Q: The target is the DUF2716 domain-containing protein from Rhodococcus triatomae.

Target sequence: MPGLRPARVGHPTDLRTREEDAVSYPRWTQLDKTEKASWWTAFNAVYNFQPGSETDPYPGIVEPKNSITFDLRGSSSPPRARVNTEAEEAFRTAFPSDTVLIALNWQHPGYRFRPHGDPLPQNISPIPVYPDGDYYLFFTEDLQCGTFGHPWHKTLCVFGEPLLSTLAEALSTWLPVARRGGHEPQ

Starting minibinder: MTLLELFDRMRGALDFLDDDDYERLRAAIEAGDADAFYRLYTRKAEEAGEETENDALLLVIMKAFARQ

A model of the two together, with the target as the first chain:
Amino acid sequence: MPGLRPARVGHPTDLRTREEDAVSYPRWTQLDKTEKASWWTAFNAVYNFQPGSETDPYPGIVEPKNSITFDLRGSSSPPRARVNTEAEEAFRTAFPSDTVLIALNWQHPGYRFRPHGDPLPQNISPIPVYPDGDYYLFFTEDLQCGTFGHPWHKTLCVFGEPLLSTLAEALSTWLPVARRGGHEPQ
Amino acid sequence: MTLLELFDRMRGALDFLDDDDYERLRAAIEAGDADAFYRLYTRKAEEAGEETENDALLLVIMKAFARQ
């Protein structure tokens, strides 16, 4: 019988309480160096992340079958603010109040992101969903669900439920689909 | 993605496991036996000098067990 909860990797530290009173958690908690490296190792192992450059941008991830990738260049208006707003709304709608996602920024600090947590001052987001300069990743701690932003191809891959039925549904009303499950439409 | 598929994709990142230990861990996943998985994984990681407290690979798998 599995009598153990999952191992306490990334130990729920002093900022996580089950207090019924007005206790809340920060939306953003920076990962330490060891945690960040371990999460990159886990993501790379599952999705084969290969960063590129503007002049050789081809590498990205192997997109899973349960994914939709949007073309961010196909909007009639600047998409950055709307993508980020719709992503924030989807994260809050899609996930229970105690949900933790991992947010990664290639070659920069990574974070635990709690969609229902207390925002930083002036609602600053250390990592946006829209890939406006680098590879930005958001995913659940089981790696089944998240977003992958490709800064050179200007695409956003949304993978897994519940984000496919929330974020991807919202984006599909105004952004063209570049790929489904890693395949271009016929 | 199934837990078994996740684990198989992680094989290359779990190089402290020999093939026999890998297959025993795989069998624990097939049996839904999270305790057997955790005990063997952590014992082999410790023997190899790997810290498990901040091990995202282990956390991913244990979260997937809990979801089943």

A: All structures and binding effects here are computed predictions, not measurements.

Q: Does the N54V variant show enhanced affinity over the starting design?

A: No, predicted affinity is diminished. Binder loop residue N54 rests against target T34 and E35, with a backbone hydrogen bond to target S38. Valine keeps all of these, although the pose shifts, so the contacts don't explain the loss.

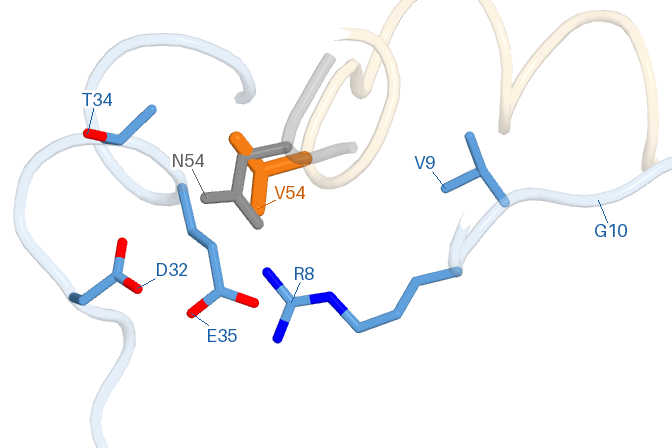
N54V near target T34 and E35, with the old side chain gray, the new one orange and target residues blue. Only one of the repeated predictions is pictured each time, with dashes for its possible hydrogen bonds; the text goes by what most predictions agree on, which may be fewer bonds.

Q: Does the variant with M1N and M62I lose affinity for the target?

A: Yes, much of the predicted affinity is lost. Binder M1 touches target V46 and makes a backbone hydrogen bond to target Q144, while M62, in the binder's fourth helix, meets target P6. Neither replacement holds a lasting contact, and new contacts in the shifted pose don't compensate. Either substitution could be responsible.

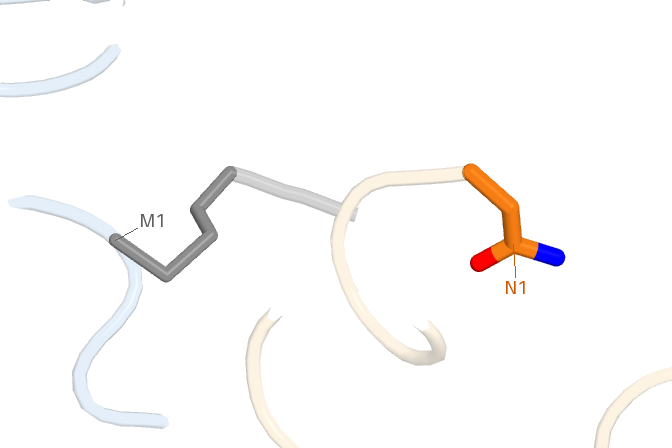
M1N, with the old binder laid onto the new pose and no target residue close enough to draw.

Q: If the running best acquires A66S, which direction does binding move?

A: Downward, most likely. Neither alanine nor serine at this fourth-helix position steadily touches the target, yet the pose moves. Serine's weaker preference for helices is one possible cause.

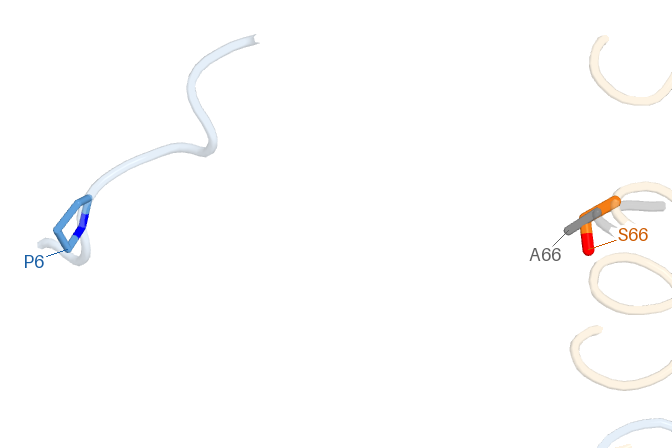
A66S, shown with target P6.

Q: Say what E53Q with D55E does to the interaction.

A: The pair is predicted to loosen it. In the binder's loop, Q53 grazes target S38 and T41, where E53 has no stable contact. E55 gains a backbone hydrogen bond to S38, which D55 only brushes. However, the pose shifts, and binder N54 loses its own bond to S38 and its contact with target E35, which may be a poor trade.

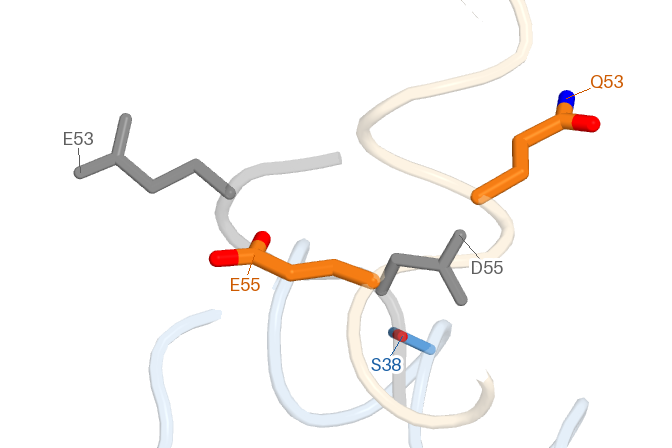
E53Q and D55E by target S38, with the old binder laid onto the new pose.

Q: Judge the E53W variant: does binding drop?

A: Yes, predicted binding drops sharply. Neither glutamate nor tryptophan at this loop position settles against the target, so direct contacts offer no explanation. The pose changes, perhaps because the loop accommodates the bulky ring poorly.

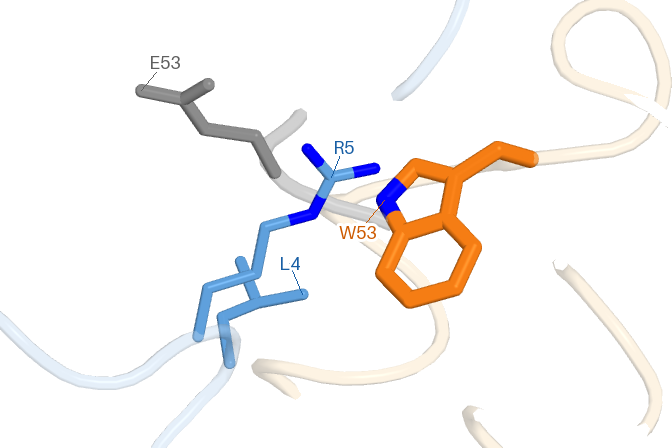
E53W with target L4 and R5, the old binder overlaid on the new pose.

Q: How does D55W change affinity for the target?

A: It probably lowers it. Where aspartate skims target S38, tryptophan lies against target E35, S38 and W39 and makes a backbone hydrogen bond to S38. In the altered pose, binder E53 also bonds to S38 and binder M1 reaches target Y47. But binder N54 loses its hold on E35 and S38, as in the round containing D55E, suggesting that the original loop arrangement matters more than added contact.

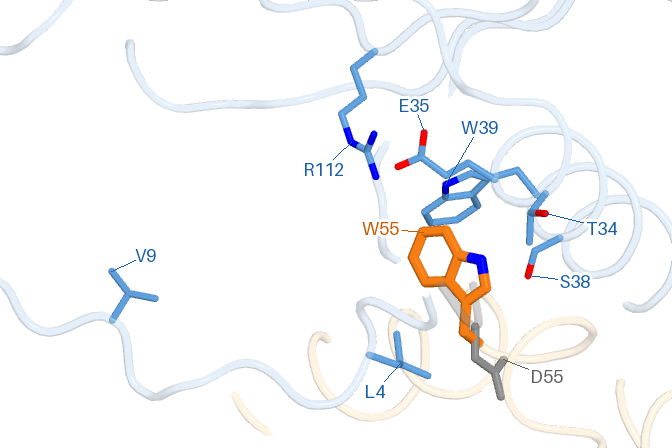
D55W among target residues including E35, S38 and W39.

Q: Does the D35T variant show enhanced affinity over the running best?

A: No, computed affinity is diminished. This position in the binder's third helix has no persistent target contact before or after, so the interface leaves the result unexplained.

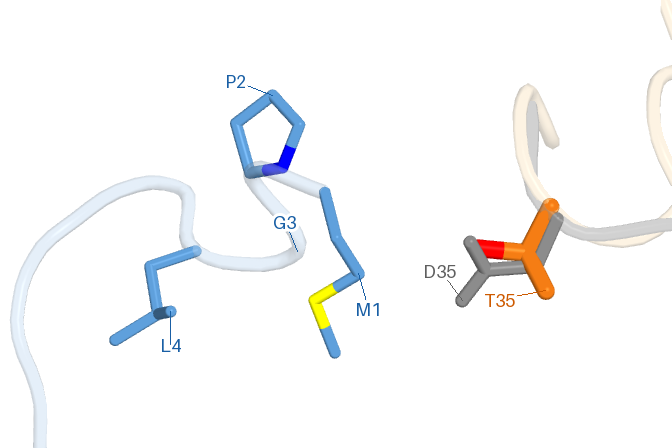
D35T, shown with target M1, P2, G3 and L4.

Q: Does the variant with N54Q and K63M lose affinity?

A: Yes, the predicted loss is large. Binder N54 holds the loop against target T34, E35 and S38. K63, in the fourth helix, lies against target E141 and D142 and forms a salt bridge with E141. The variant cannot be placed reliably on the target. Removing a positive charge beside this acidic patch plausibly hurts, but N54Q may contribute too.

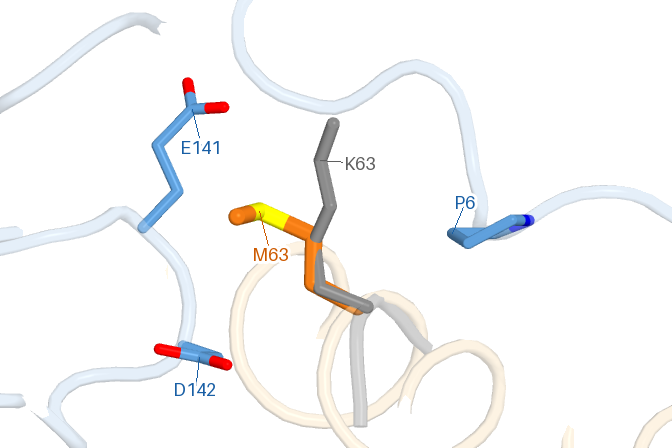
K63M near target P6, E141 and D142, with the variant laid onto the earlier design's pose.

Q: Suppose the running best acquires L57A. Which way does binding move?

A: Downward, by the prediction. L57, in the binder's fourth helix, covers A42 on a target helix, and alanine scarcely reaches it. Such a small target residue seems to need a longer nonpolar partner to close the gap.

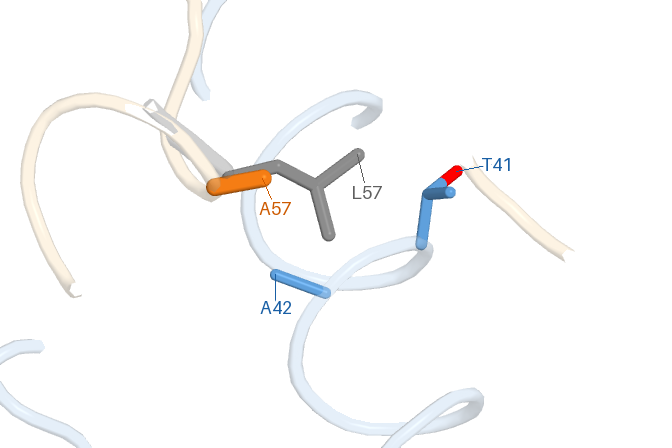
L57A opposite target T41 and A42.

Q: Say what R9E with L59N does to the interaction.

A: It greatly loosens the modelled interaction, leaving no dependable pose. R9, in the binder's first helix, leans on target V46 and hydrogen-bonds to its backbone, while L59, in the fourth, sits against target W39. Glutamate cannot donate that bond, and asparagine is a polar substitute for a hydrophobic contact. Either could account for the decline.

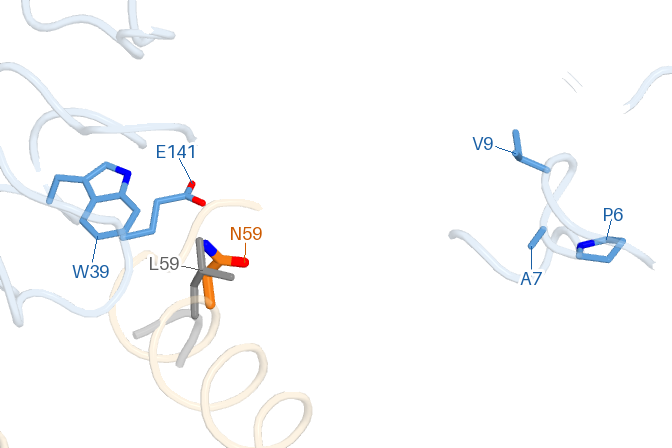
L59N with target P6, A7, V9, W39 and E141.

Q: Judge the L6H variant: does binding drop?

A: Yes, it is expected to drop steeply. L6, in the binder's first helix, nestles against target V46, and with histidine the binder's placement becomes uncertain. Since this substitution comes alone, it suggests that a polar ring suits this hydrophobic spot badly. The starting design is still the running best.

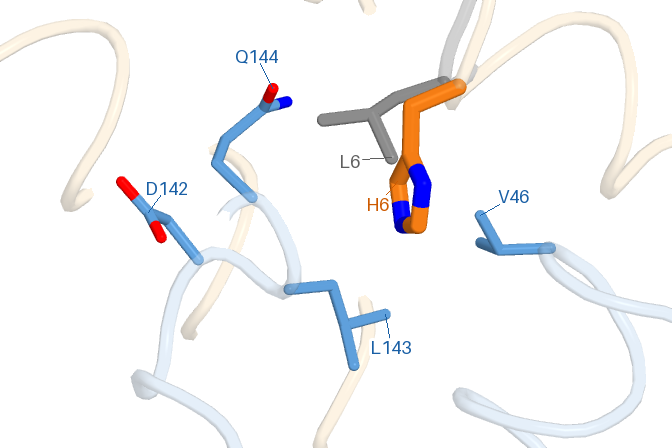
L6H near target V46, D142, L143 and Q144, with the variant laid onto the earlier design's pose.

Q: How do L57M and A64L together change affinity?

A: They probably raise it, and both carry forward into a new running best. On the binder's fourth helix, M57 keeps leucine's contact with target A42. A64 only grazes target D142, whereas L64 fits against both D142 and Q144. Filling that space is a plausible source of the gain, though neither substitution is tested alone.

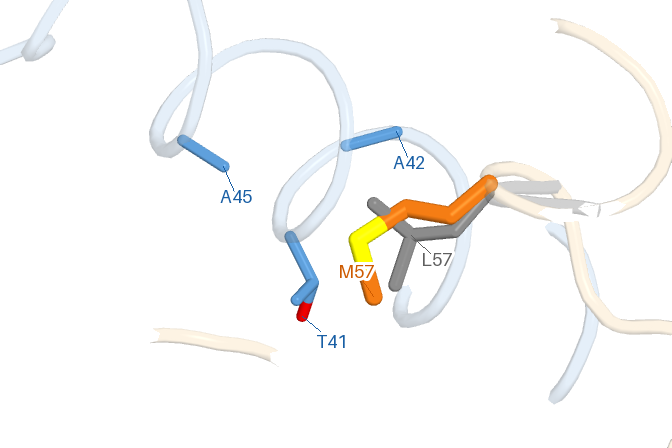
L57M facing target T41, A42 and A45.

Q: On this new background, does N54V show enhanced affinity over the running best?

A: No, predicted affinity is comparable, and N54 stays. Valine preserves the contact with target E35 and the backbone bond to S38, and adds a contact with target T34. The same substitution is unfavorable in the starting design, so its cost appears to depend on the surrounding sequence.

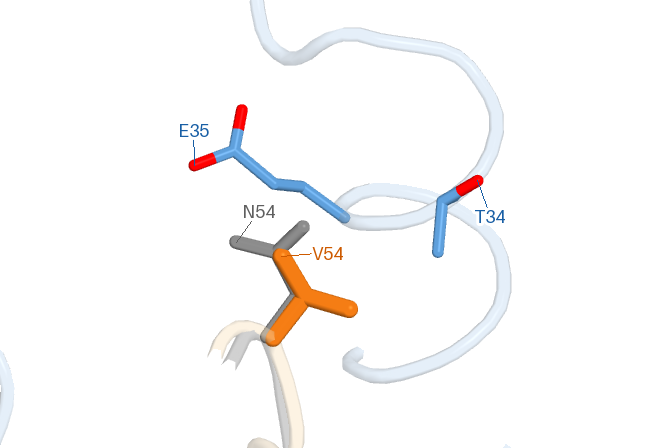
N54V beside target T34 and E35.

Q: Does the variant with R9Y and V60M lose affinity?

A: Yes, computed affinity falls a long way, and no trustworthy pose emerges. Tyrosine replaces the arginine that bonds to the backbone of target V46. V60, in the binder's fourth helix, sits among target W39, D142 and L143, where methionine may be too long. The two effects cannot be separated.

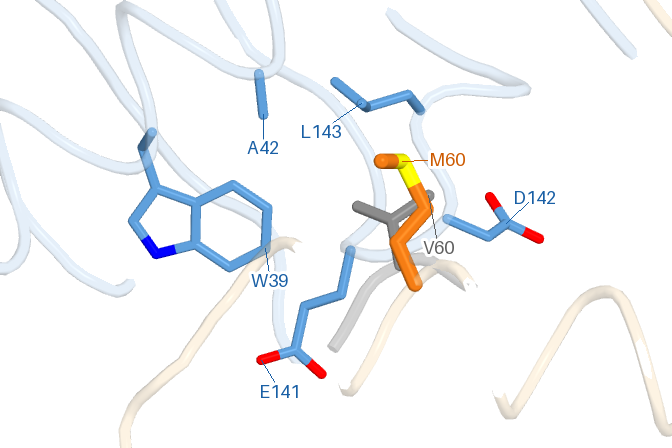
V60M with target W39, A42, E141, D142 and L143.

Q: If the running best acquires M1I and L6Y, where does binding go?

A: Far downward, most likely. Binder M1 and L6 both touch target V46, and M1 also makes the backbone bond to target Q144. The variant has no well-defined position on the target. Tyrosine's result echoes histidine's and hints that rings fit poorly at position 6, although M1I may share the blame.

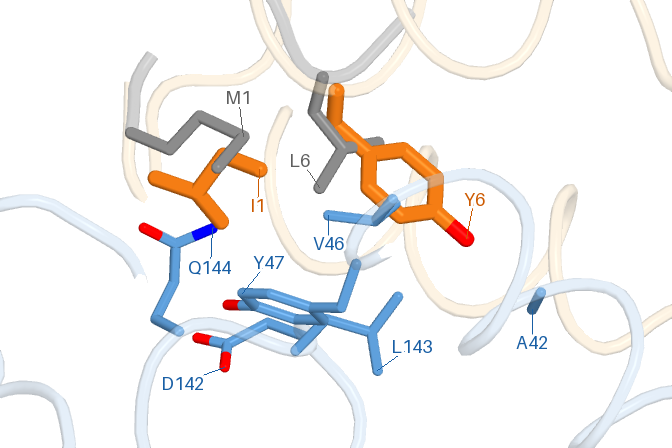
M1I and L6Y near target V46, Y47 and Q144, with the variant laid onto the earlier design's pose.

Q: Say what L6I does to the interaction.

A: It tightens the predicted interaction, and the variant becomes the running best. Isoleucine meets target V46 as leucine does, but the pose adjusts: binder M1 gains target Y47, binder Y38 gains target G10, and binder L58 gains target V9. An equally sized aliphatic side chain with different branching may let the whole binder seat better.

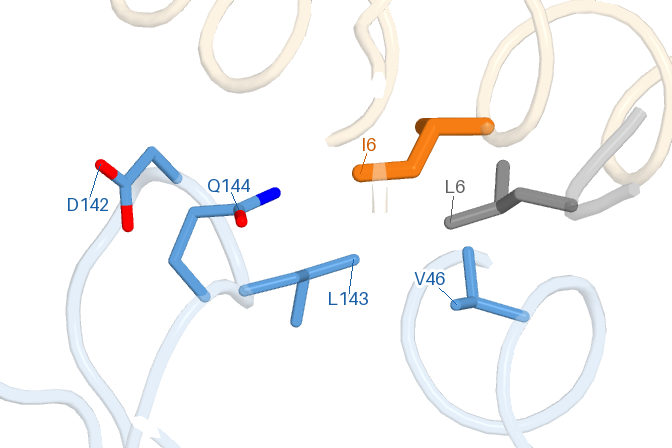
L6I with target V46, D142, L143 and Q144.

Q: Which design is best overall?

A: The one carrying L6I, L57M and A64L. It is predicted to bind far better than the starting design, and its interface is modelled with confidence.

Its sequence: MTLLEIFDRMRGALDFLDDDDYERLRAAIEAGDADAFYRLYTRKAEEAGEETENDAMLLVIMKLFARQ

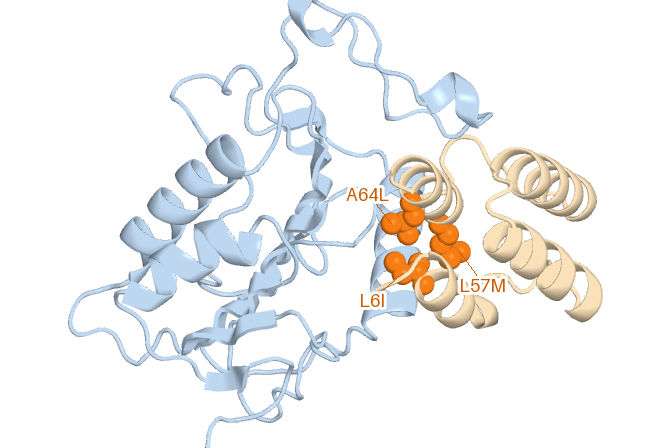
The whole final complex, with the target pale blue, the binder pale orange and the side chains that differ from the start as orange spheres.

Q: What does this target want from a binder?

A: The predictions favor nonpolar cover over target W39, A42 and V46. Binder M1, I6, R9 and M10 gather around V46, with isoleucine the best residue tried at position 6 and arginine supplying a hydrogen bond to the target backbone. On the fourth helix, A56, L59 and a compact V60 meet target W39, while position 57 does best with enough length to reach target A42.

At the target's acidic loop, the favored design pairs binder K63 with E141 and binder R67 with D142, and sets L64 against target D142 and Q144. Binder N54 and A56 make backbone hydrogen bonds to target S38. Binder A34, Y38, L58 and M62 extend the interface along target V9 to P12.

The predictions argue against rings at position 6, alanine at 57, and loop substitutions that pull binder N54 off target S38. They also disfavor the replacements tried at binder M1, R9, L59, V60, M62 and K63, though that evidence comes only from paired substitutions. Even positions without steady contacts call for care, since D35T, E53W and A66S all weaken predicted binding.